# Binding OHCU decarboxylase with a helical minibinder

The target is 2-oxo-4-hydroxy-4-carboxy-5-ureidoimidazoline (OHCU) decarboxylase from Nocardia, an enzyme of uric acid breakdown. The site is a mostly helical surface where small and hydrophobic side chains lie among polar and acidic ones.

Target sequence: MSSRLEWLGSLSLEEAEAQLLTCNASRAWARKMVANRPYADESSLIAAAVTGVTELPWADIQEALDAHPRIGERTAAKHQSEQEAKWSADEQSGATDADAQVKADLAAANVAYEEHFGHVFLIRAAGRSAAEMLSELQIRLGNSVPDEQLVVRRELADITGLRVRKLLDCR

Starting binder: SEEEEDEEEYEELVRKFKAQQMLLAKYARMLAEARKKGDEEKAEKAMKEVEKAIRKMAKLGAQIKKVKERMRARQ

Modelled complex:
């Protein structure tokens, strides 16, 4: 336990920021996480990561979304590291197992969602079928902008917490 | 009874909502194809229909929420 936290605490400011940016591309979030080192335990680190996302202004959430791949994409999204690409592929495995029709419908729905809201559709794919994700996307298209931003914030916080956990487990 | 009327209203609202989901999927496919081909006129027309379906789904969703709240309050 403590050796993985010691590793994170031992990194230079620049190295720690680079590692944390692989979990969430918001610079403000990453800088705050680095500034709050050292963390007492893994639970404190994860809680800080999640809370840090929920407290971001929308512009910083948007910065993170701009780096996030569209669900169902197999290639690295813009501004992705190799490690982020691997994590994104693992997180989207359920979607890639969907039949061709559901994949096509989800891809089309993502185009509509992005044109409507101006950002990618974000959802934690683990534990959801492709059909469930499509239905959720269509339901969320009916949200007001403020309501959808709350949902996106929660989804991003969950994804960020998972990625921080994976970052520690890689070490 | 009021419970039966609420359940019938809920089911009718859900049916209408699902019909809009089907229209949304249809026009989303047309939008995506038009964007791929660079056909801006077709894309604009498809996006108008997408937005129309979104608005109807938002209205139906709010109505569904209200009926669900009424049904829960009777428990």
């Amino acid at each position: 336990m403590s050796s993985r936290l010691e590793w994170l605490g031992s990194l230079s400011l620049e190295e720690a920021e680079a590692q944390l940016l692989t979990c969430n591309a918001s610079r403000a979030w990453a800088r705050k996480m680095v500034a709050n080192r050292p963390y007492a335990d893994e639970s404190s680190l994860i809680a800080a990561a999640v809370t840090g996302v929920t407290e971001l202004p929308w512009a910083d959430i948007q910065e993170a979304l701009d780096a996030h791949p569209r669900i169902g994409e197999r290639t690295a999204a813009k501004h992705q590291s190799e490690q982020e690409a691997k994590w994104s592929a693992d997180e989207q495995s359920g979607a890639t197992d969907a039949d061709a029709q559901v994949k096509a419908d989800l891809a089309a729905a993502n185009v509509a969602y992005e044109e409507h809201f101006g950002h990618v559709f974000l959802i934690r794919a683990a534990g959801r079928s492709a059909a469930e994700m499509l239905s959720e996307l269509q339901i969320r298209l009916g949200n007001s902008v403020p309501d959808e931003q709350l949902v996106v914030r929660r989804e991003l916080a969950d994804i960020t917490g998972l990625r921080v956990r994976k970052l520690l487990d890689c070490r | 009874s009021e419970e039966e009327e609420d359940e019938e209203e809920y089911e009718e609202l859900v049916r209408k909502f699902k019909a809009q989901q089907m229209l949304l999927a249809k026009y989303a496919r047309m939008l995506a194809e038009a964007r791929k081909k660079g056909d801006e006129e077709k894309a604009e027309k498809a996006m108008k229909e997408v937005e129309k379906a979104i608005r109807k789904m938002a209205k139906l969703g709010a109505q569904i929420k209200k009926v669900k709240e009424r049904m829960r309050a009777r428990q």

Nothing here is measured: all structures and effects on binding are computed predictions. The binder has 75 residues and meets the site with two helices. Every residue numbered above 100 belongs to the target, and each step starts from the best design so far.

## Step 1: A25->Q + A32->Y

On binder helix 1, A25 grazes target Q138, while A32 rests against A108 and V111. In the prediction, the pair seems favorable to binding, and both mutations are kept.

Q25 lies against D105 and hydrogen-bonds to its backbone and to Q138. Y32 extends the alanine's packing to A107, although binder M57 and A58 loosen their contacts. The larger side chains plausibly reach surface that alanine cannot, but neither can be credited alone.

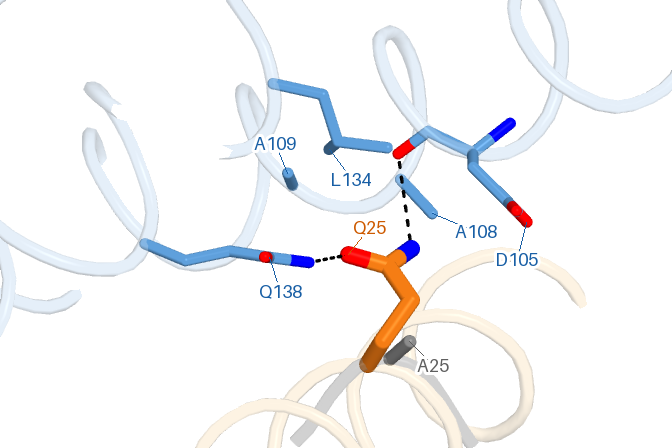
A25->Q near target D105 and Q138, with the old side chain gray, the new one orange and target residues blue. Dashes in these pictures mark polar contacts in a single prediction; the discussion ignores those that don't recur across predictions.

## Step 2: Q21->M + L31->M + A58->L

On helix 1, Q21 brushes target S135, Q138 and I139, and L31 packs against V111, A112 and E115. On helix 2, A58 just reaches G142. Bearing these mutations, the binder is predicted to bind much less strongly, so they are dropped.

The variant cannot be placed reliably on the target. Flexible methionine may fit the L31 patch poorly, but any of the three could be responsible.

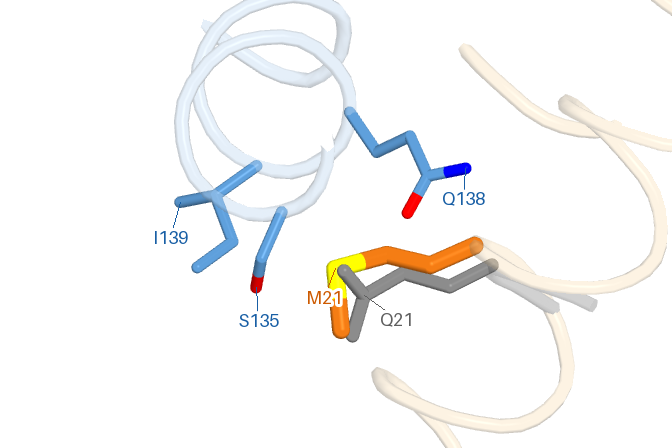
Q21->M overlaid on the earlier design's pose, near target S135, Q138 and I139.

## Step 3: I54->L

I54, on helix 2, sits against target H116 and L141. The variant's modelled engagement with the target fades sharply, and isoleucine stays.

Leucine touches the same two residues, so the contacts do not explain the loss. The position may need isoleucine's shape, which branches closer to the backbone.

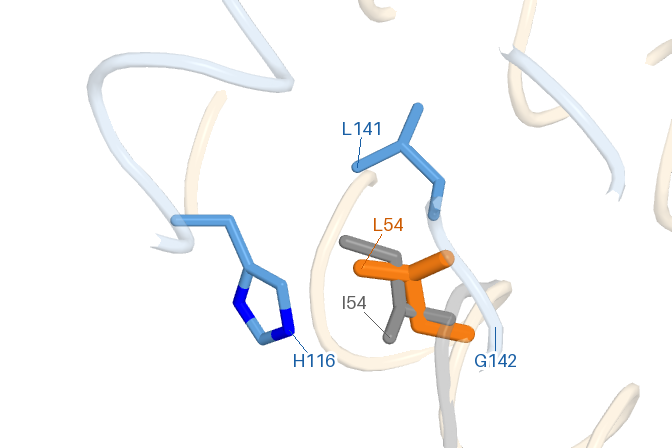
I54->L beside target H116, L141 and G142.

## Step 4: R29->S + L31->R + E51->L

R29 on helix 1 forms a salt bridge with target D105, L31 covers the V111 patch, and E51 on helix 2 hydrogen-bonds to H116. The combination is computed to be highly unfavorable to binding and is discarded.

No dependable bound structure emerges. Removing two polar partners while putting a charge on a largely nonpolar patch offers several possible causes, which this step cannot separate.

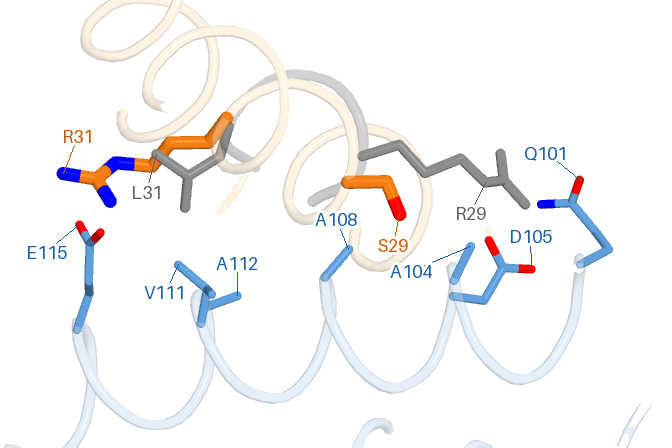
L31->R and R29->S overlaid on the earlier pose, near target D105, V111, A112 and E115.

## Step 5: E51->I

Here only E51, the hydrogen-bond partner of target H116, changes. With isoleucine in its place, the binder is expected to bind far less strongly, so glutamate remains.

The variant's position on the target is uncertain. An isoleucine side chain cannot hydrogen-bond to histidine, which suggests that this polar contact matters.

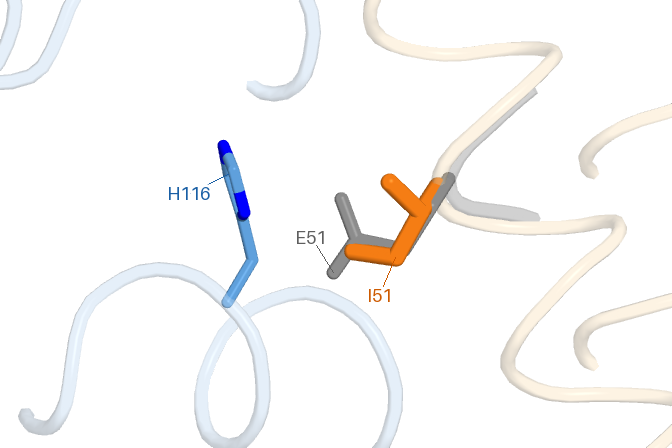
E51->I beside target H116.

## Step 6: A58->Q

Binder A58 makes only glancing contact with target G142, at the end of a target helix. The variant's predicted engagement remains about steady, and the mutation is not adopted.

Q58 packs against G142 and hydrogen-bonds to the backbone of loop residue N143, while binder L24 loses its packing with Q138. The gain and loss may cancel: an extra hydrogen bond need not improve a design.

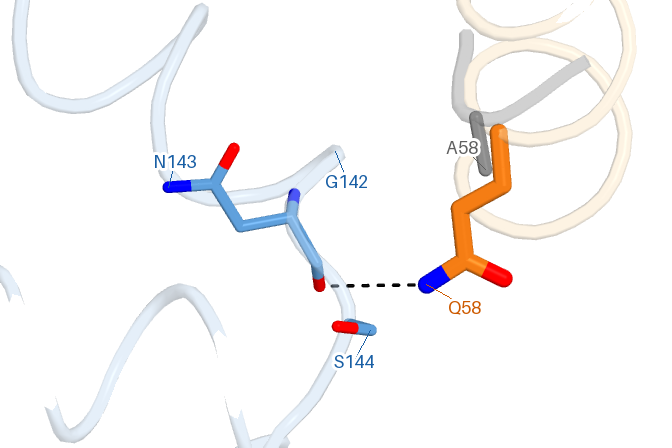
A58->Q beside target G142, N143 and S144.

## Step 7: Q21->R + M57->I + A58->I

All three residues touch the target lightly: Q21 at S135, Q138 and I139, helix 2's M57 at Q138, I139 and G142, and A58 at G142. Placed in the best design so far, these mutations seem very unfavorable to modelled binding and are rejected.

There is no trustworthy complex to inspect. Two adjacent beta-branched residues might strain the helix, or arginine might crowd the interface.

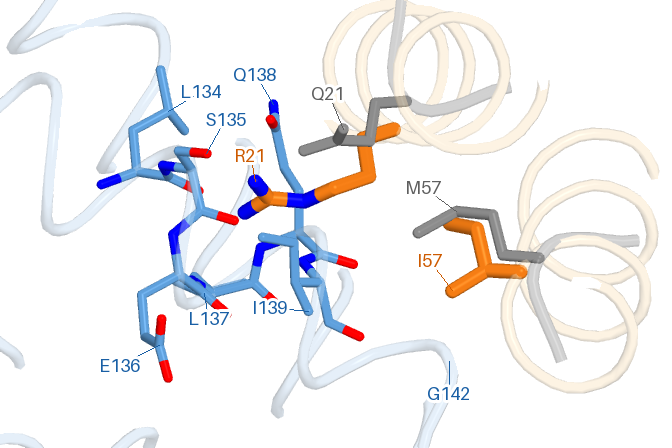
Q21->R and M57->I overlaid on the earlier pose, near target S135, Q138, I139 and G142.

## Step 8: E51->I + I54->L

Binder E51 and I54 both meet target H116, and I54 also contacts L141. Carrying both mutations, the binder is predicted to bind much more weakly, and neither is kept.

Its placement is unresolved, but the result agrees with steps 3 and 5. Each mutation is costly alone, and neither appears to compensate for the other.

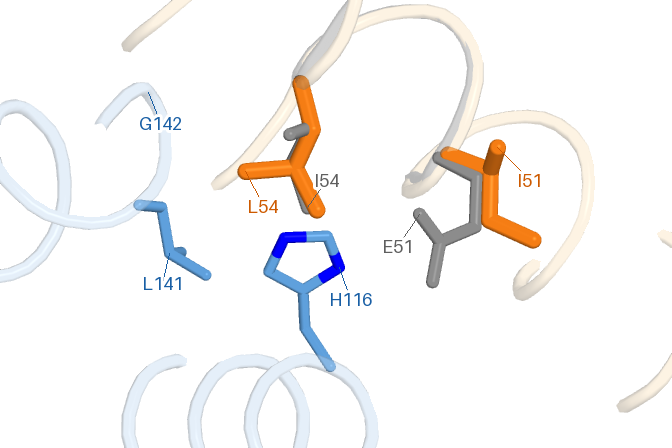
I54->L and E51->I overlaid on the earlier pose, near target H116, L141 and G142.

## Step 9: F17->M

F17, on helix 1, skims target I139. The variant's computed engagement is essentially unchanged, so the best design so far stands.

M17 makes no persistent target contact, while binder M57 gains packing against G142. The aromatic ring probably contributes little at this edge of the interface.

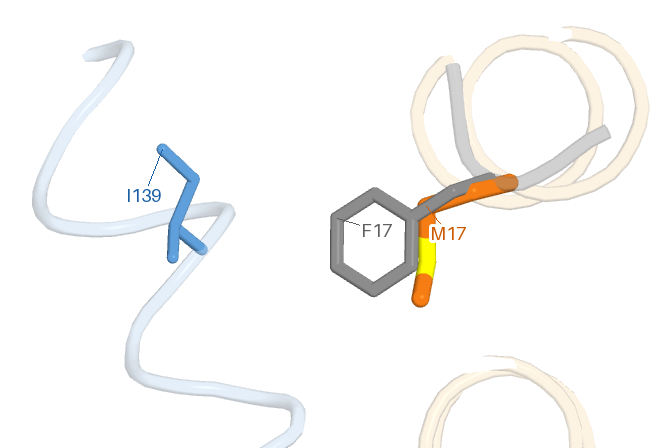
F17->M near target I139.

## Step 10: R35->N

R35, on helix 1, forms a salt bridge with target E115. In the prediction, asparagine here seems strongly unfavorable to binding, and arginine is retained.

No clear binding arrangement is found. Asparagine is short and neutral, so the likely cause is the loss of a positive charge that can reach E115.

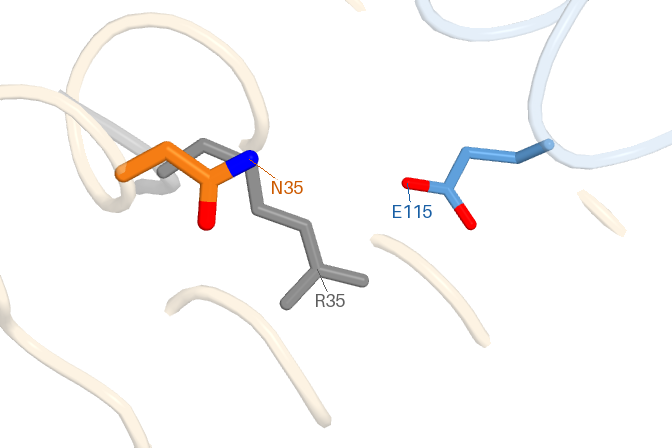
R35->N near target E115.

## Step 11: Q25->P + E51->I

Binder Q25 links target D105 and Q138, and E51 hydrogen-bonds to H116. With this pair, the binder is expected to bind far less strongly, and the variant is set aside.

Its contacts cannot be assigned with confidence. Proline tends to disrupt helices, but E51->I is already very damaging alone, so proline's share is unknown.

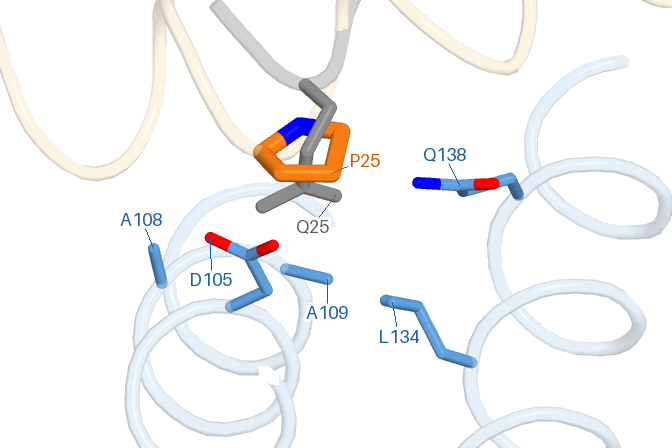
Q25->P overlaid on the earlier pose, near target D105, A108 and Q138.

## Step 12: Q25->G

This mutation removes the side chain that hydrogen-bonds to target Q138 and the D105 backbone. The variant's predicted engagement fades, so glutamine stays.

G25 has no lasting contact with the target. This supports a role for glutamine's bridge between two target helices, although glycine may also destabilize the binder's own helix.

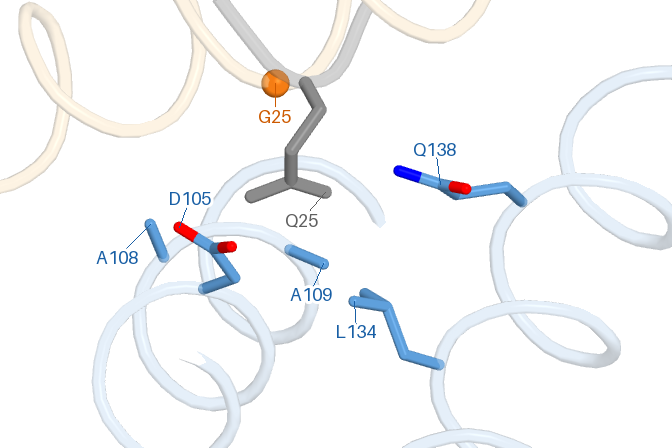
Q25->G near target D105, A108 and Q138.

## Step 13: F17->M + Y32->K

Binder F17 lightly touches target I139, while Y32 covers A107, A108 and V111. Together, the mutations are modelled as highly unfavorable to binding and are not kept.

The bound geometry is uncertain. Since F17->M alone changes little, suspicion falls on Y32->K: a flexible, charged lysine is probably a poor substitute for a ring on this nonpolar surface.

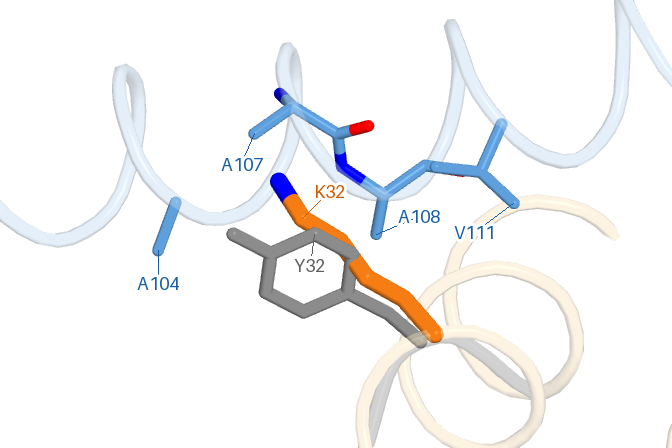
Y32->K overlaid on the earlier pose, near target A104, A107, A108 and V111.

## Step 14: A53->I

A53, on helix 2, has no regular contact with the target. Bearing A53->I, the binder is predicted to bind more strongly, and this becomes the best design so far.

I53 has no regular target contact either, so the interface offers no explanation. The larger side chain might improve packing within the binder.

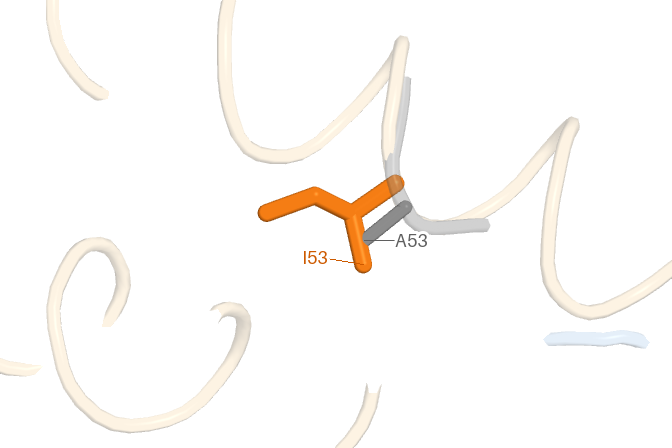
A53->I, with no target residue close enough to be drawn.

## Step 15: F17->M + A58->Q + K68->E

In the best design so far, F17 now packs against target I139 and A58 against G142, while K68 on helix 2 has no stable target partner. The variant's computed engagement intensifies, and all three mutations are kept.

Q58 again contacts G142 and hydrogen-bonds to the N143 backbone, whereas M17 and E68 make no sustained target contact. Binder M57 gains packing with G142, and Q21 and L24 lose theirs with Q138. F17->M and A58->Q are each neutral in earlier steps, so the gain could come from K68->E, the combination or the presence of I53.

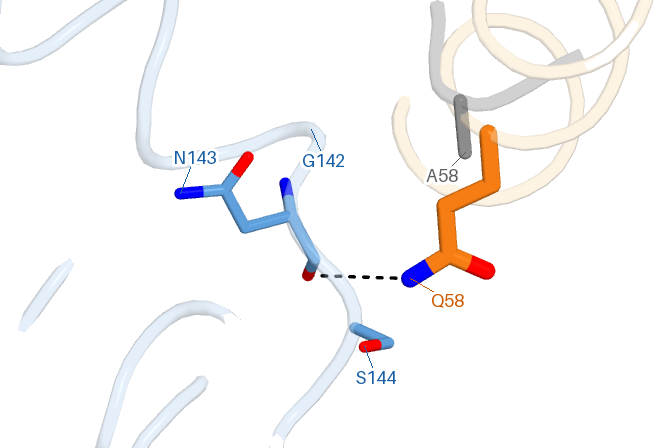
A58->Q beside target G142, N143 and S144.

## The final design

The best design overall comes from step 15 and carries F17->M + A25->Q + A32->Y + A53->I + A58->Q + K68->E. It is predicted to bind far better than the starting binder, with a confidently modelled interface.

Final sequence: SEEEEDEEEYEELVRKMKAQQMLLQKYARMLYEARKKGDEEKAEKAMKEVEKIIRKMQKLGAQIKKVEERMRARQ

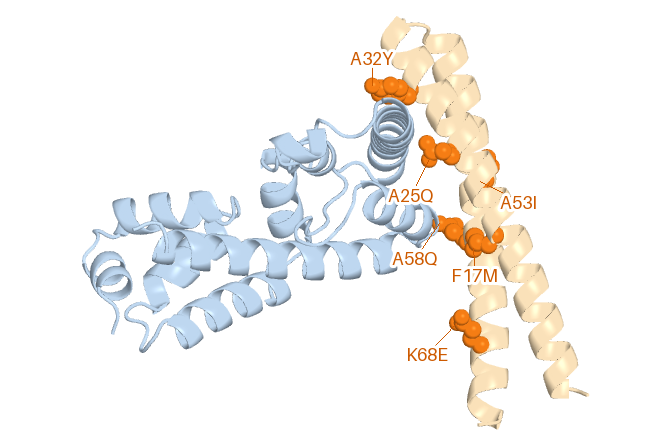
The whole final complex, with the target pale blue, the binder pale orange and side chains that differ from the start as orange spheres.

## What this target wants from a binder

On binder helix 1, the predictions favor glutamine at 25 to bridge target D105 and Q138, tyrosine at 32 over A107, A108 and V111, and arginine at 35 to pair with E115. L24, A28 and L31 add nonpolar packing, and R29 forms a salt bridge with D105, though none of these four is tested alone.

On helix 2, they favor glutamate at 51 and isoleucine at 54, which join M47 around target H116. Isoleucine at 53 appears to help indirectly. M57 and Q58 cover G142, but Q58, like M17 and E68, features in an improvement only as part of a combination.

The predictions argue against a hydrophobic residue at 51, a short neutral one at 35, glycine at 25 and probably lysine at 32. At 54, even the conservative swap to leucine is strongly disfavored.